Designing a minibinder for a Leptospira BolA protein

The binder covers a surface where a helical stretch of the target runs beside an exposed strand, offering nonpolar patches, charged side chains and a backbone edge. The target is a BolA family transcriptional regulator from an unclassified Leptospira, possibly just one domain of it. Binding has not been measured; every structure and outcome here is a computed prediction.

Target sequence: MRTTRIKNLLTDNFSPSKMEIIDFTNEHRGHSGQDGSDETHIRLHIGGEVFEDLTLLESHRRIQDCLKAEFASGLHALEIHILK

Starting binder, 78 residues: RSRFTMTLIVKSKKGFSEEEIEELASDFKDKVLERLRVEKERGKKFKGVPKVEYKGTEDDDDEDEETILILRAVLELQ

Structure prediction before any mutation:
């Protein structure tokens, strides 16, 4: 599952104190055309000490790079909320 | 419908400078290009080159507001 992969990747790279990963693919007008739970639309809430030492740009850059394989494999939308 | 899309949504309390937006868009474009490389290997064909467009938030006059930056790439398949 994509959410499990993302959870493991972010945990390994950021050791976050707060993290929530939400699959919101099904919020769109039903799920006709959905490829059997590809989890293509992900909302991420993440926070931790690592982000306190980074600029906003650096934080988003690292999250995007951490998840680059997911974008390559089918992730269509990523929403990032960095928690304080 | 034969369209490829990718979207990145970023929220910030203080907003983004033009320089920050350009860097975020460049970083996101690299992810789009890699995804297109994978899709081309799978036999997909595309018209043109990807364009990353962005749209700011409408919350414009609040000192504590969160700004939403939406980065989106759209490309047509053949």
């Amino acid at each position: 599952m994509r959410t499990t992969r993302i959870k493991n990747l972010l945990t390994d790279n950021f050791s976050p104190s707060k993290m929530e990963i939400i699959d919101f693919t099904n919020e769109h007008r039903g799920h006709s055309g959905q490829d059997g739970s590809d989890e293509t639309h992900i909302r991420l809430h993440i926070g931790g000490e690592v982000f306190e030492d980074l600029t906003l740009l650096e934080s988003h850059r690292r999250i995007q790079d951490c998840l680059k394989a997911e974008f390559a494999s089918g992730l269509h939308a990523l929403e990032i909320h960095i928690l304080k | 419908r034969s369209r490829f899309t990718m979207t990145l949504i970023v929220k910030s309390k203080k907003g983004f400078s033009e320089e920050e937006i350009e860097e975020l868009a460049s970083d996101f474009k690299d992810k789009v290009l890699e995804r297109l490389r994978v899709e081309k290997e799978r036999g997909k064909k595309f018209k043109g080159v990807p364009k990353v467009e962005y749209k700011g938030t409408e919350d414009d006059d609040d000192e504590d507001e969160e700004t939403i930056l939406i980065l989106r790439a759209v490309l047509e398949l053949q």

The binder's first strand pairs with the target's backbone from H76 to I80, while its first helix lies across the target's L57, R61, Q64, K68 and F71. Each mutant is built on the baseline, the best design so far, and compared with it.

1. Is binding preserved in the M6L/K31T mutant? Preserved and improved, the prediction says. On the binder's strand, L6 keeps methionine's contact with the target's F71 and adds H76. On the helix, T31 gives up lysine's salt bridge to the target's D65 and its packing on Q64, but still touches K68 and F71. The binder's F28 now meets Q64, perhaps because the shorter neighbor leaves room. Either mutation could be responsible, and both enter the baseline.

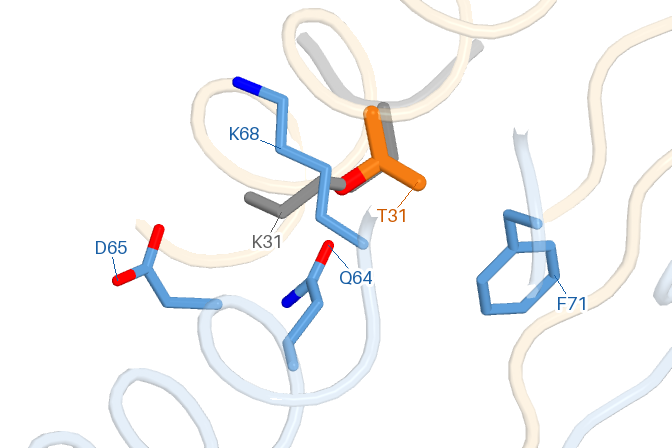
K31T beside the target's Q64, D65, K68 and F71, with the old side chain gray, the new one orange and target residues blue. The close-ups each come from a single predicted structure, whose polar contacts are dashed; the description keeps to bonds found in a majority of the models.

2. Does L24T give the target a stronger partner? No, a far weaker one is predicted. The binder's helix residue L24 packs on the target's L57, whereas threonine touches H60 instead. The binder's L8 and T31 also lose packing, on the target's Q64 and K68 respectively. A short, polar side chain probably cannot replace leucine against a nonpolar neighbor.

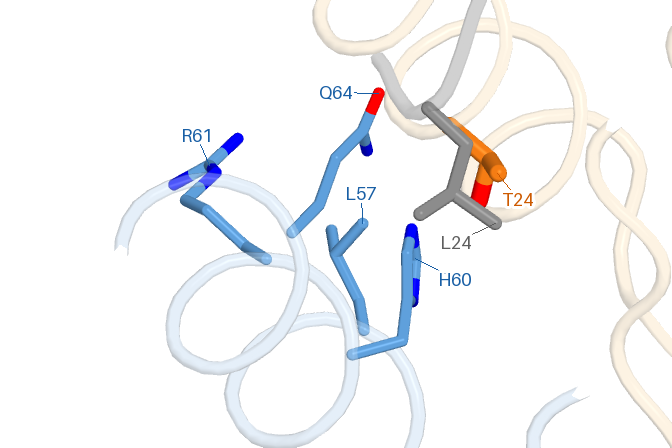
L24T with the target's L57, H60, R61 and Q64.

3. What is the net effect of E20R with L24V? A large predicted loss of binding. Both helix positions touch the target's L57 in the baseline, but the mutant has no reliable placement on the target. Valine is nonpolar yet shorter than leucine, so reach may matter at 24, although the charge reversal at 20 could also be to blame.

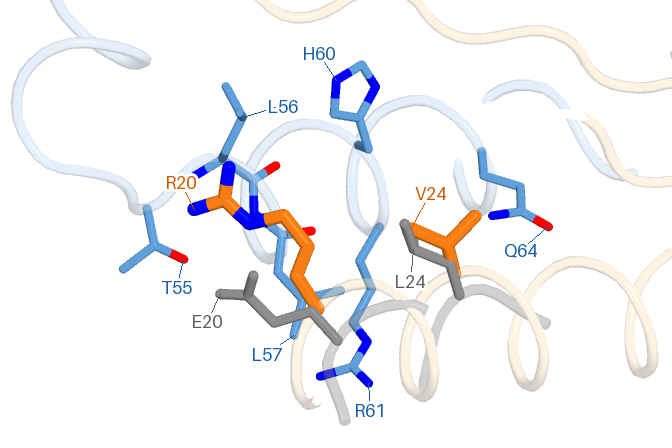
L24V and E20R laid onto the earlier design's pose, near the target's L56, L57, H60 and R61.

4. Is F28Y/D30Q/R35K a gain or a loss? Seemingly a heavy loss, with the modelled binding mode left uncertain. In the baseline helix, F28 packs on the target's Q64 and F71, D30 only grazes K68, and R35 hydrogen-bonds to the backbone of F71 and L75. Tyrosine adds a hydroxyl to a packed ring, and lysine keeps the charge without arginine's forked hydrogen-bonding tip. These effects cannot be separated here.

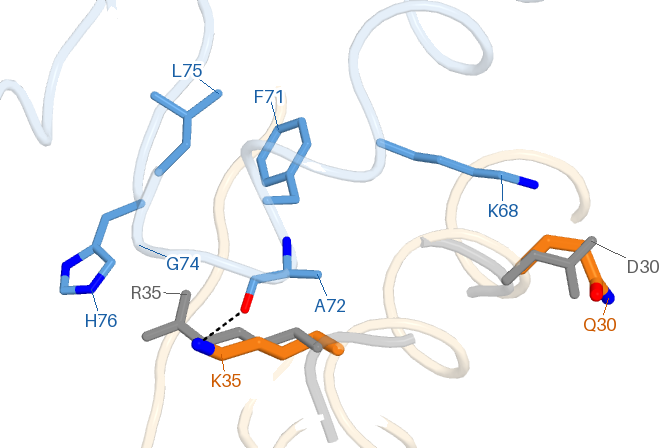
R35K and D30Q with the target's K68, F71, A72 and G74 to H76.

5. Would F4K/L6E outcompete the baseline for the target? No, it is predicted to lose badly, and finds no convincing docked position. On the baseline's strand, F4 brushes the target's H76, and L6 rests on F71 and H76. Putting charges against these rings plausibly spoils a nonpolar contact, though neither mutation is tested alone.

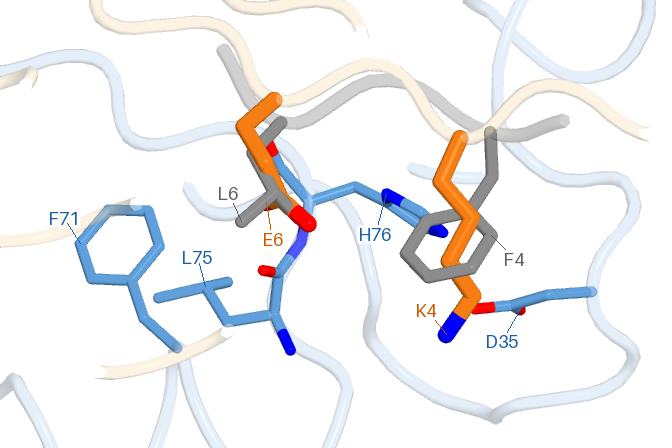
L6E and F4K with the target's D35, F71, L75 and H76.

6. Is it true that E34Q binds more poorly than the baseline? No, predicted binding is comparable. This helix position packs on the target's K68 either way, and glutamine also reaches A72. The negative charge therefore seems dispensable, despite the nearby lysine. The baseline keeps E34.

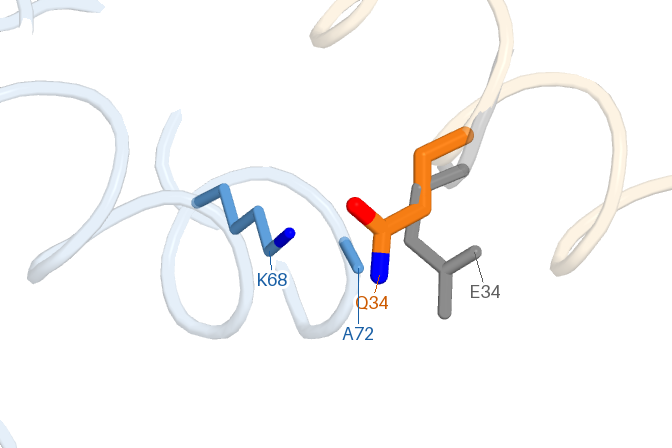
E34Q beside the target's K68 and A72.

7. Does binding survive in L8M/F28L/T31V? It is predicted to drop sharply, with no dependable arrangement of the complex. The baseline's strand residue L8 packs on the target's Q64, L78 and I80, while F28 and T31 meet F71 from the helix. All three replacements are nonpolar, which suggests that oiliness alone is insufficient, but the culprit is unknown.

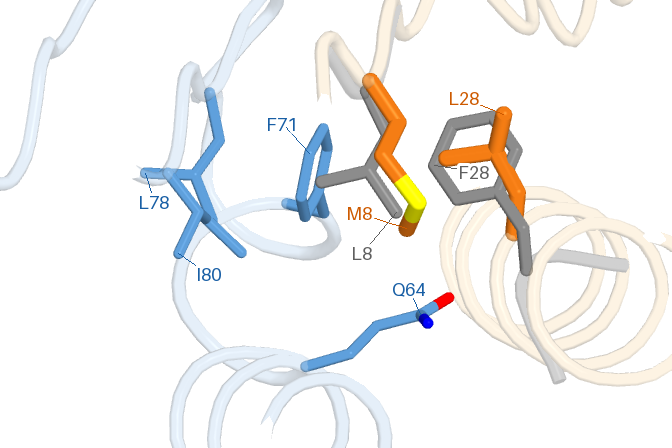
L8M and F28L laid onto the earlier design's pose, with the target's Q64, F71, L78 and I80.

8. Does L6I/L8I make a stronger partner? No, a much weaker one in the prediction. I6 keeps the target's F71 but loses H76, and I8 trades L78 and I80 for F71 while keeping Q64. The binder's F28 also stops packing on Q64 and F71, and its E20 leaves L57. Isoleucine branches closer to the backbone than leucine, and that shape, at one or both strand positions, may unsettle the helix too.

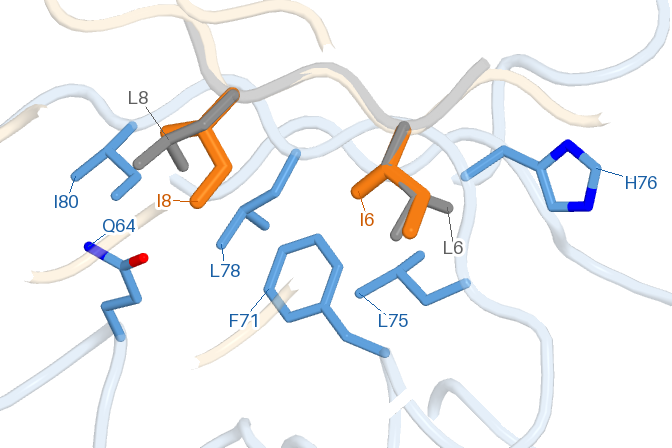
L8I and L6I with the target's Q64, F71, H76, L78 and I80.

9. What does L24E do to binding overall? It brings a large predicted loss, and the binder's position becomes unclear. Glutamate puts a charge where leucine packs on the target's L57, and burying a charge is costly. Together with threonine and valine, this suggests that position 24 needs both leucine's reach and its nonpolar character.

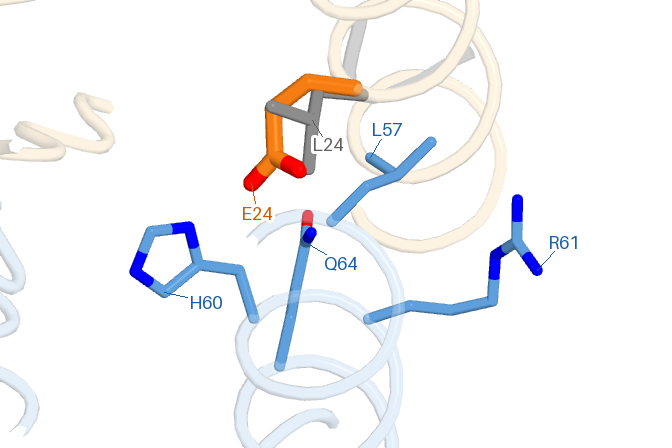
L24E with the target's L57, H60, R61 and Q64.

10. Does R35E come out ahead or behind? Far behind, as modelled, with no trustworthy complex. From the binder's helix, arginine packs on the target's F71, A72 and G74 and hydrogen-bonds to the backbone of F71 and L75. Glutamate cannot donate such bonds to backbone oxygens, which may explain why this single mutation costs so much.

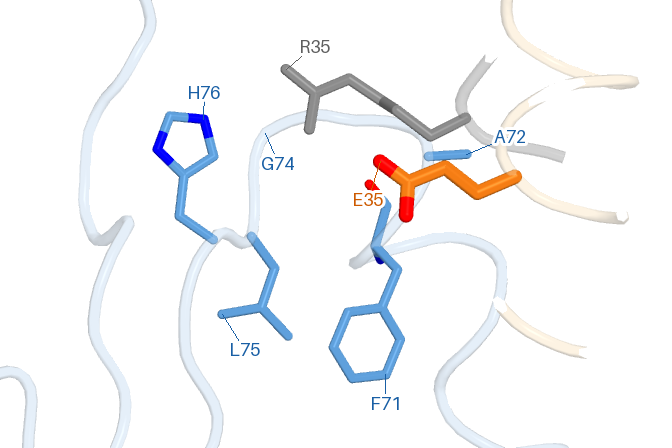
R35E beside the target's F71, A72 and G74 to H76.

11. Would F16W outcompete the baseline? Yes, it is predicted to. In the binder's loop, phenylalanine touches only the target's L56, while tryptophan spans L56 and H60. The binder's E23 also gains packing on R61. The larger ring system probably covers this end of the target's helix more fully, and W16 joins the baseline.

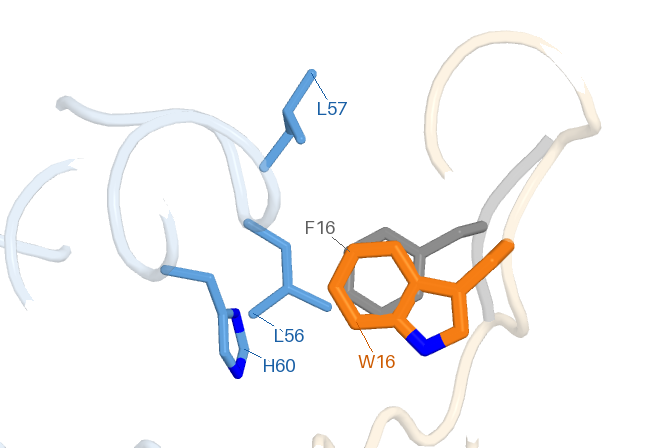
F16W with the target's L56, L57 and H60.

12. Would a colleague be right to expect poorer binding from E20A/E23W/R42L? Yes, predicted binding is far poorer, and no clear docking emerges. In the baseline helix, E20 packs on the target's L57, E23 touches L57 and forms a salt bridge with R61, and R42 scarcely reaches S73. Alanine shortens one contact and tryptophan cannot form the salt bridge, but the blame cannot be apportioned.

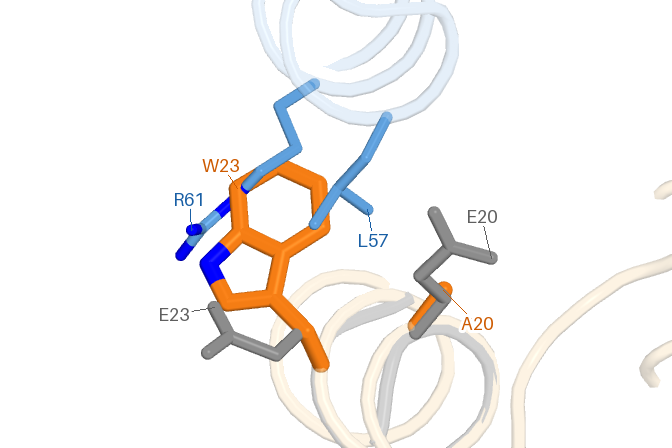
E23W and E20A laid onto the earlier design's pose, beside the target's L57 and R61.

13. Is binding preserved with T31Q? Yes, essentially preserved in the prediction. Glutamine still packs on the target's K68 and F71, but loses the hydrogen bond that threonine makes to Q64 in this baseline. The binder's F28 lets go of Q64 and its D27 stops packing on R61, while its S12 picks up L56. The site seems to accept either neutral polar residue, and T31 stays.

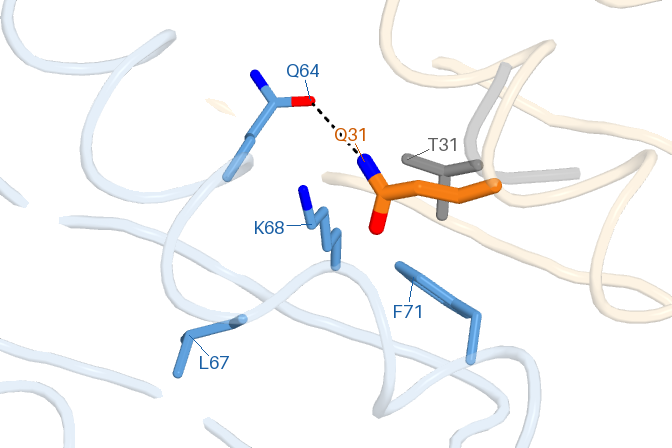
T31Q with the target's Q64, L67, K68 and F71.

14. Does I9T/K11V/K14R offer the target a stronger partner? Yes, a stronger one is expected. T9 keeps isoleucine's backbone pairing with the target's L78 and I80 and its packing on E79. V11 sacrifices lysine's salt bridge to E79 but hydrogen-bonds through its backbone to I80 and packs on H81, perhaps because valine favors strands. In the loop, R14 reaches the target's L56, where lysine had no lasting contact, while the binder's E23 leaves L57. All three mutations are kept, with the credit undivided.

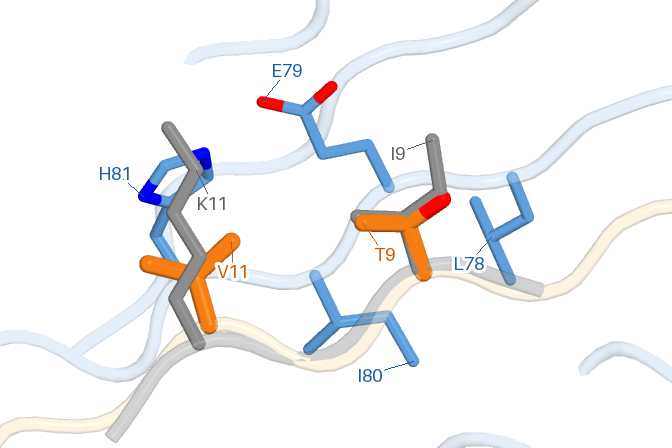
K11V and I9T along the target's L78, E79, I80 and H81.

15. What is the net effect of V10L/W16F/E20M? A net loss in predicted binding. Strand residue L10 adds the target's I80 to its H60 contact, and helix residue M20 adds L56 to L57. However, F16 keeps only L56, where tryptophan also covers L57 and H60, and the binder's D27, F28 and T31 lose contacts with the target's R61 or Q64. The smaller ring is a likely contributor, since the opposite swap helps on its own.

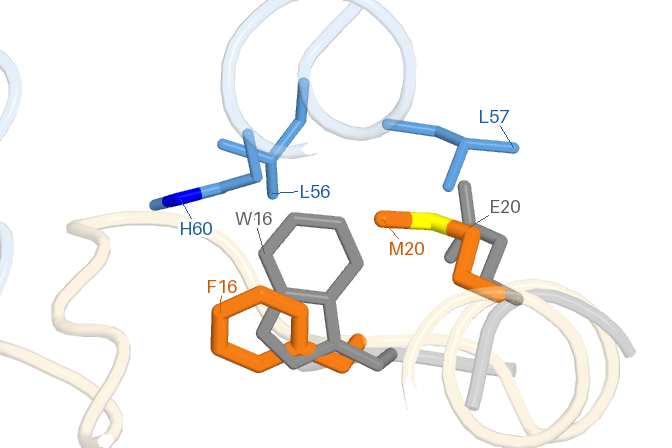
W16F and E20M with the target's L56, L57 and H60.

16. Is L8A/E23A/R35N a gain or a loss? Seemingly a severe loss, with no settled complex predicted. The alanines remove the side chains that pack on the target's Q64, L78 and I80 and form a salt bridge with R61. Asparagine is probably too short for arginine's hydrogen bonds to F71, L75 and H76. Any of these could contribute.

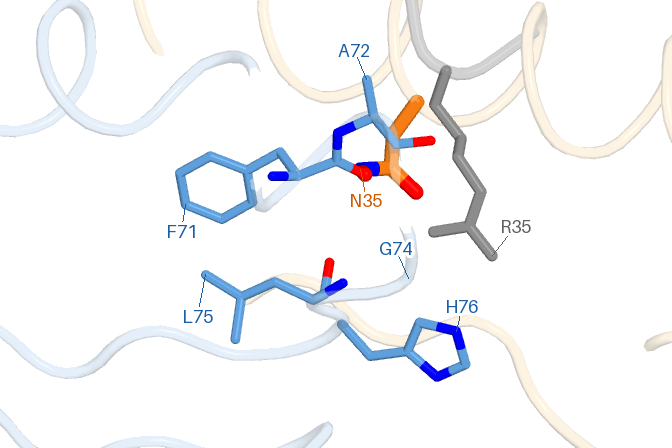
R35N with the target's F71, A72 and G74 to H76.

The best design is mutant 14, which carries M6L, I9T, K11V, K14R, F16W and K31T. It is predicted to bind far better than the start, with a confidently modelled interface.

Final sequence: RSRFTLTLTVVSKRGWSEEEIEELASDFKDTVLERLRVEKERGKKFKGVPKVEYKGTEDDDDEDEETILILRAVLELQ

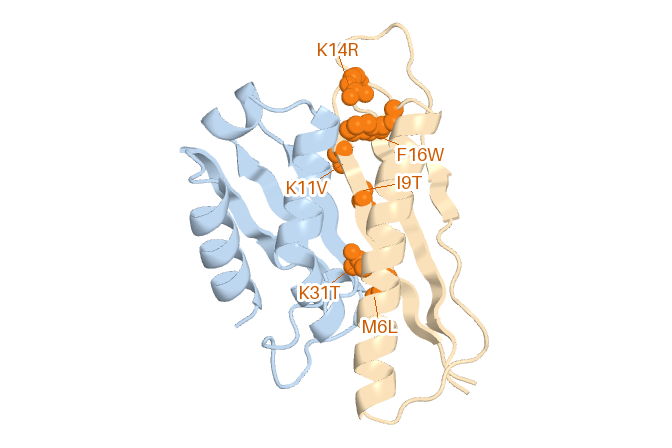
The final complex, with the target pale blue, the binder pale orange and side chains that differ from the start as orange spheres.

The predictions favor a binder strand that pairs with the target's H76 to I80, with leucines at 6 and 8 packing on F71, L78 and I80, and strand-friendly residues at 9 and 11. Single mutations give the clearest support to tryptophan at 16 over the target's L56 and H60, leucine at 24 against L57, and arginine at 35 on the backbone of F71 and L75. The binder's F28 on the target's F71, and its E23 and D27 opposite R61, look worth keeping, though none is tested alone. Binder positions 31 and 34 tolerate glutamine.

The predictions disfavor a short or charged residue at 24 and an acid at 35. Less certainly, they warn against other replacements for R35, charges at 4 and 6, and reshaping the strand's leucines, even to isoleucine.